# Mutating a minibinder against a Sphaerobacter response regulator

The binder covered a surface of the Sphaerobacter response regulator receiver protein where aspartate-rich loops, exposed hydrophobic side chains and short helical stretches meet. A helical minibinder of 94 residues lay across this surface, mainly through helix 3, with helices 1 and 4 at the flanks. All structures were computer models, and every effect on binding was predicted from them rather than measured.

Target sequence: MAGTRILVIDDDRSFIHHMQTALRGLGEVRVTTCGVDGLRTVEHWEPDVVMLDLLLHDVDGFTLLERLTGPDCRHRPAVLCLTDGLGAGMRHIRGTYWPVGTVVRTAPAHQLRRAVLHAASTRHRHLAAATA

Starting binder: GPFEFMRSALAEVRRLLEGNVERNLPEGVRLAKEALRELGHDQRALIGFYAQVEEVLRRLAKKAPPRLRRRIEEAIPELEPVFERVLAEIEARQ

All mutations were in the binder, and each design was built from, and compared with, the best design so far.

## 1. R7K

R7K, in helix 1, was predicted to be neutral and was not kept. Lysine lay against target D60 as arginine had, preserving a positive charge beside this acidic residue.

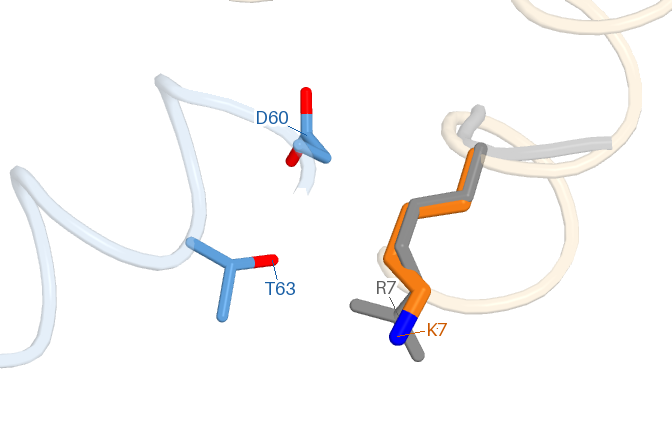
R7K near target D60 and T63, with the old side chain gray, the new one orange and target residues blue. Here and below, any dashes link polar atoms that lie close in one sampled model; some don't hold up in repeat predictions, and the text doesn't count them.

## 2. Q52F+E55Y+F83Y

With Q52F+E55Y+F83Y, computed binding went down sharply, and the set was dropped. In helix 3, F52 exchanged contact with target L55 for G61 and F62. Y55 hydrogen-bonded to target D53 but lost the glutamate's bonds to T83 and the D84 backbone. In helix 4, Y83 added a hydrogen bond to target H92. The aromatic rings may have fitted poorly, but their separate effects were unresolved.

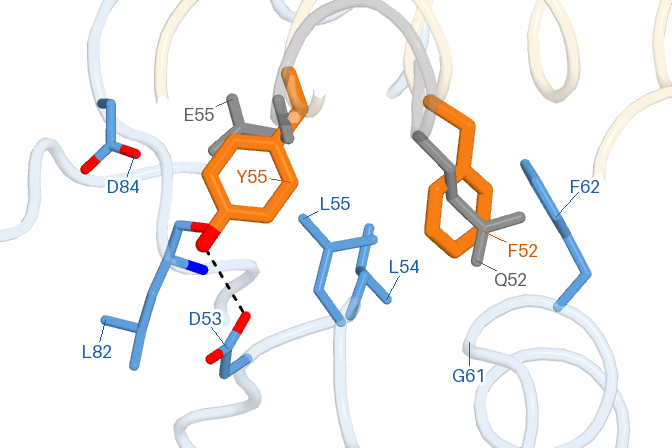
E55Y and Q52F with target D53, L54, L55, G61, F62 and D84.

## 3. Y50F

Y50F was predicted to be harmless, though no improvement, and tyrosine stayed. This helix 3 residue had rested on target G89, whereas phenylalanine only grazed A88 and G89. The hydroxyl appeared dispensable.

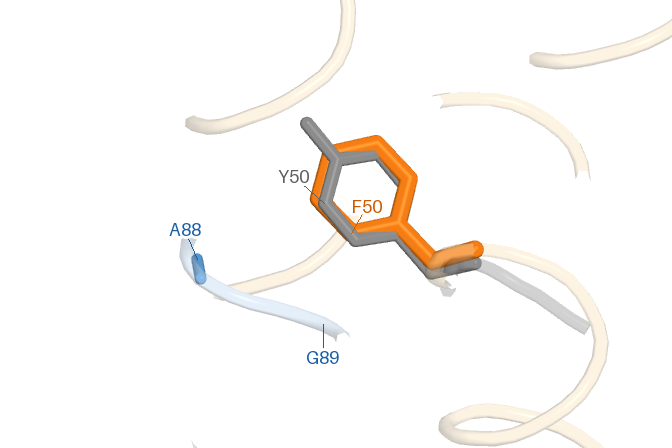
Y50F beside target A88 and G89.

## 4. R58N

Computed binding was essentially unchanged by R58N, which was not retained. Arginine, in helix 3, had touched target D84 and G85 and hydrogen-bonded to the G85 backbone. The shorter asparagine reached only D84, suggesting that the bond contributed little.

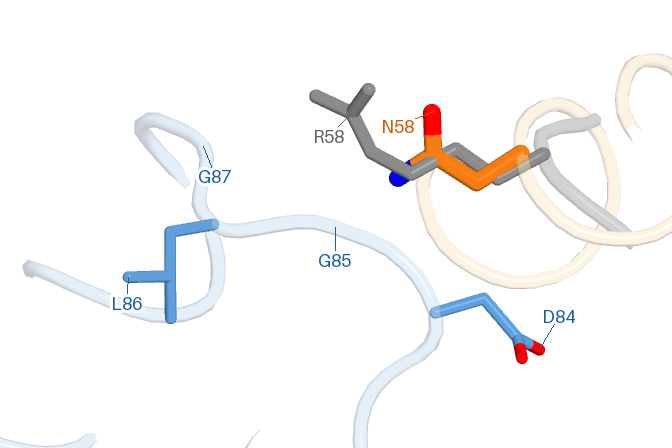
R58N beside target residues D84 to G87.

## 5. M6R

M6R was predicted to strengthen binding and became the best design so far. Methionine, in helix 1, had contacted only target F62. Arginine kept that contact while adding a salt bridge to target D60 and a hydrogen bond to T63. Its long stem and charged tip probably suited a patch where an aromatic ring adjoins an acid. Other contacts shifted too, including loss of the salt bridge between binder R44 and target E66.

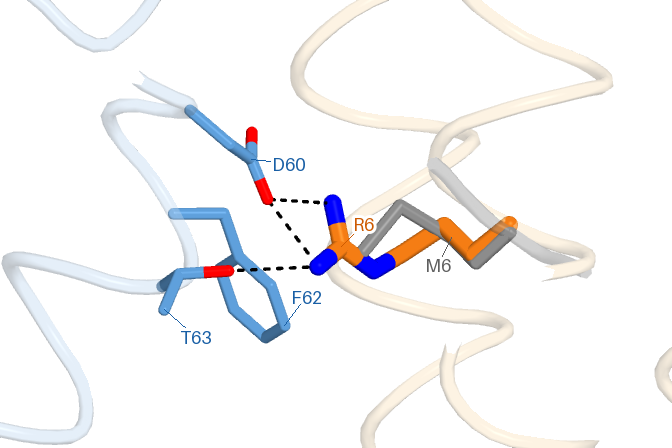
M6R with target D60, F62 and T63.

## 6. G19P+L46A+L87I

G19P+L46A+L87I was predicted to be beneficial and was carried forward with M6R. Neither loop position 19 nor helix 3 position 46 made steady target contact before or after. In helix 4, I87 sat against target H92 as leucine had, while binder E84 gained a hydrogen bond to that histidine. A subtle adjustment of the fold was possible, but the contacts did not clearly explain the gain or single out one mutation.

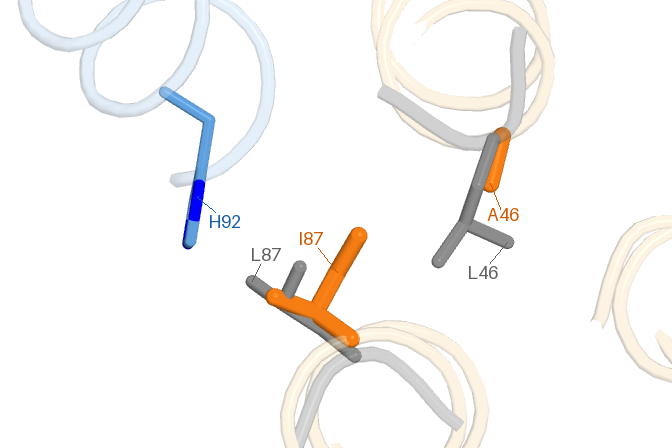
L87I and L46A, shown with target H92.

## 7. F3Y

F3Y had a neutral predicted effect and was set aside. Near the start of helix 1, phenylalanine had only brushed target E66, and tyrosine likewise brushed T63. Neither ring was closely engaged.

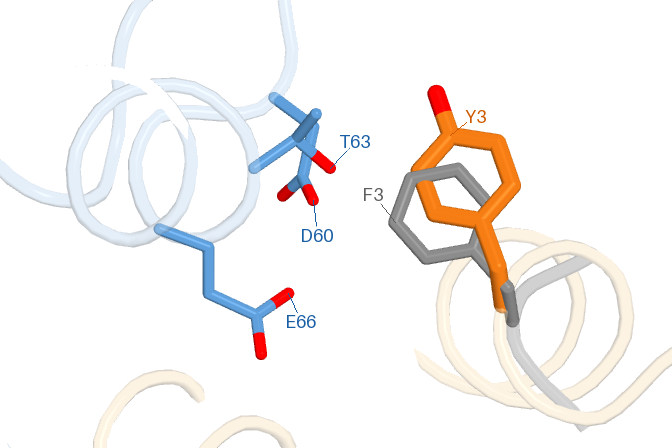
F3Y near target D60, T63 and E66.

## 8. R44K

R44K left computed binding about level, so arginine remained. Both residues lay against target T96 and Y97 from helix 3, suggesting that either long, basic side chain could serve.

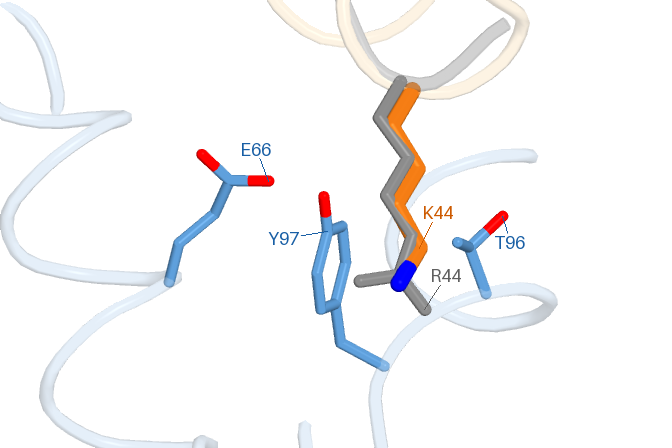
R44K with target E66, T96 and Y97.

## 9. G48P

G48P was predicted to destabilize the complex and was discarded. Proline pressed against target F62, which glycine had scarcely reached, while binder R6 lost its contacts with target F62 and T63. Proline also lacks the backbone NH used in helical hydrogen bonding, so it may have distorted helix 3 as well as displacing R6.

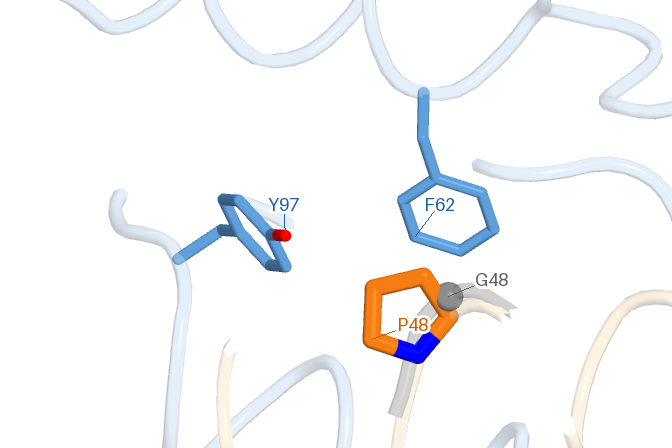
G48P near target F62 and Y97.

## 10. E55R

E55R was predicted to weaken binding and was not adopted. Glutamate had nestled among target L55, T83 and M90, hydrogen-bonding to T83 and the D84 backbone despite D84's like charge. Arginine formed salt bridges with target D53 and D84, but lost those hydrogen bonds and the packing on T83 and M90, and approached the positive target R105. Local fit apparently mattered more than opposing the aspartates' charge.

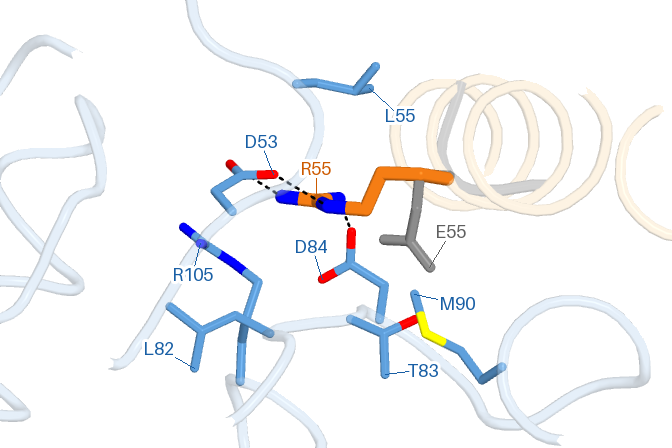
E55R among target D53, L55, T83, D84, M90 and R105.

## 11. R6E+R58M+E84D

Computed binding went down with R6E+R58M+E84D, and none was kept. E6 lost arginine's contacts with target F62 and T63 and faced D60 with like charge. M58 still touched target D84 and G85 but made no backbone hydrogen bonds. The shortened binder residue 84 lost its salt bridge to target R91 and its contacts with H92. Since R58N had been tolerated, positions 6 and 84 were the likelier causes.

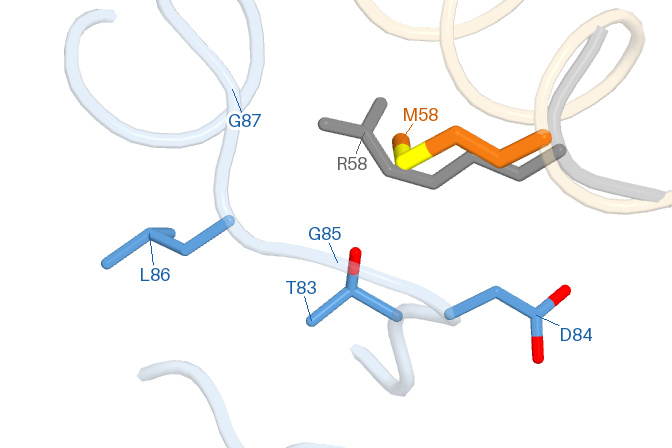
R58M beside target residues T83 to G87.

## 12. F3L+Q52V+E55Q

F3L+Q52V+E55Q was predicted to be deleterious and was rejected. L3 made no steady target contact. V52 touched target L54 but could not reproduce glutamine's hydrogen bonds to the L54 backbone and D60. Q55 retained glutamate's packing and bonded to the backbone of target D84 and G85, yet lost the bond to T83. Either polar loss could have contributed.

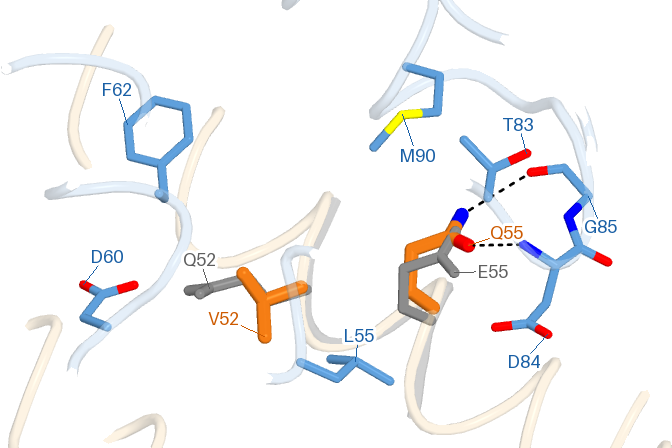
E55Q and Q52V with target L55, D60, T83, D84, G85 and M90.

## 13. F3Y+R7D+E80D

The combination F3Y+R7D+E80D was predicted to be harmful and went no further. Y3 now hydrogen-bonded to target E66, but D7 placed a negative charge against target D60. In helix 4, D80 lost glutamate's salt bridge to target R91 and hardly reached A88. As F3Y alone had been neutral, repulsion at position 7 or reduced reach at position 80 seemed more plausible causes.

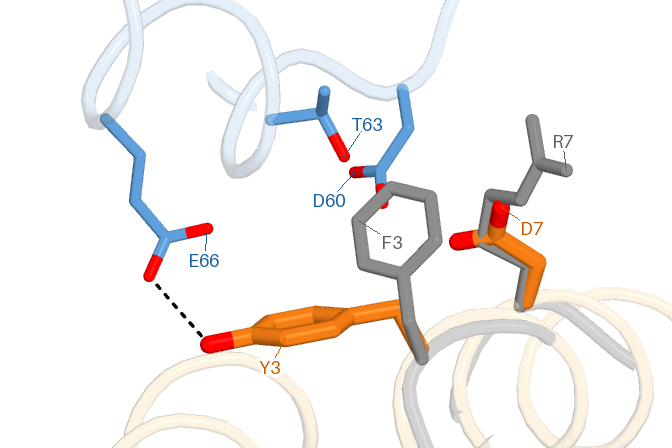
R7D and F3Y with target D60, T63 and E66.

## 14. E55H

E55H lowered computed binding, so glutamate was retained. Histidine still touched target L55 and T83, but lost the M90 contact and the hydrogen bonds to T83 and the D84 backbone. Every replacement tried here lacked the T83 bond, suggesting that it mattered.

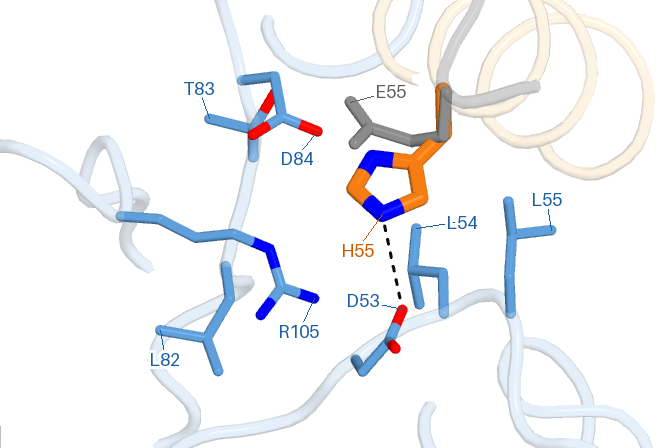
E55H among target D53, L55, T83, D84 and R105.

## 15. R58F

R58F was predicted to be neutral and was not taken up. The ring lay along target D84, G85 and L86, giving up arginine's hydrogen bonds to the G85 and L86 backbone. As with asparagine, those interactions with the loop seemed optional.

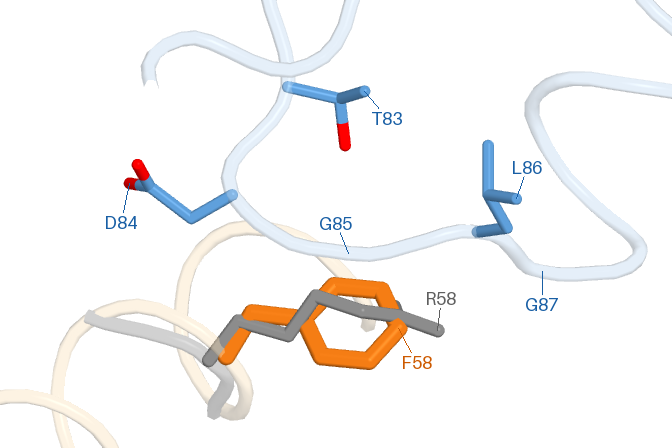
R58F beside target residues T83 to G87.

## 16. F3Q+V56I+R59Y

F3Q+V56I+R59Y made little difference to computed binding and was not kept. Q3 gained a hydrogen bond to target E66, and I56, in helix 3, preserved valine's contact with target L55. Y59 gave up arginine's salt bridge to target D53 and its packing on L55, but also removed a like charge near R105. Gains and losses may have offset one another.

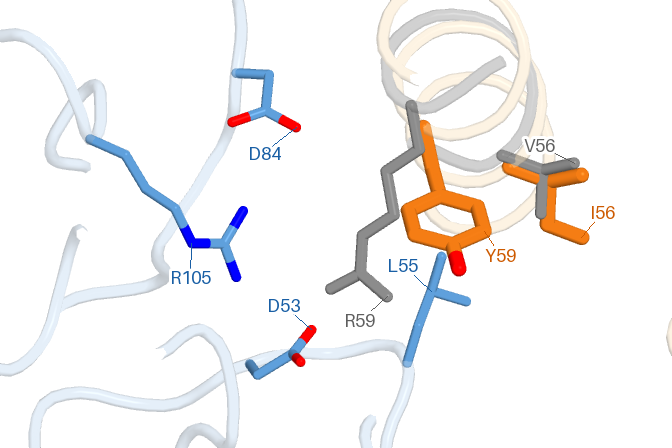
R59Y and V56I with target D53, L55, D84 and R105.

## What the predictions favored

The best design overall was design 6, carrying M6R+G19P+L46A+L87I. It was predicted to bind far more strongly than the starting binder, with a confidently modelled interface.

Final binder: GPFEFRRSALAEVRRLLEPNVERNLPEGVRLAKEALRELGHDQRAAIGFYAQVEEVLRRLAKKAPPRLRRRIEEAIPELEPVFERVIAEIEARQ

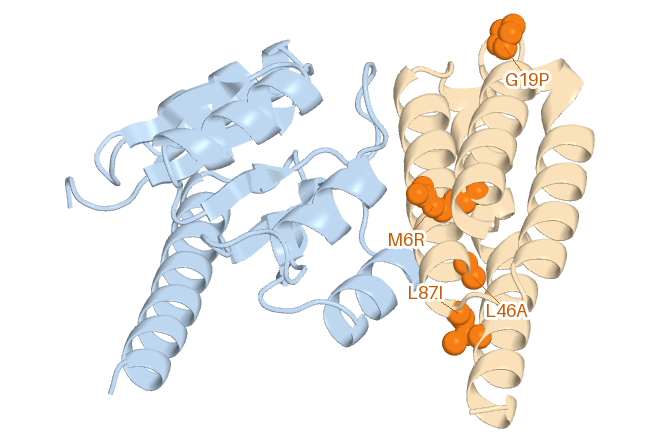
The whole final complex, with the target pale blue, the binder pale orange and side chains that differ from the start as orange spheres.

The predictions most clearly favored two binder residues: arginine at position 6, spanning target D60, F62 and T63, and glutamate at position 55, packed among target L55, T83 and M90 and hydrogen-bonded to T83. Evidence from combined mutations also pointed to glutamine at 52, for target L54 and D60, and to glutamates at 80 and 84, long enough to reach target R91.

Binder I47, A51, F83 and I87 supplied nonpolar packing along the target helix from A88 to I93, while binder E54 bonded to its backbone, although the need for these contacts was not tested in isolation. Positions 3, 50 and 58 tolerated change, and positions 7 and 44 accepted either arginine or lysine.

The predictions argued against proline at binder position 48 and, less directly, against acids facing target D60, shortened glutamates at 80 and 84, and paired aromatic rings at 52 and 55. They also disfavored exchanging binder E55 for a positive residue merely because target aspartates lay nearby.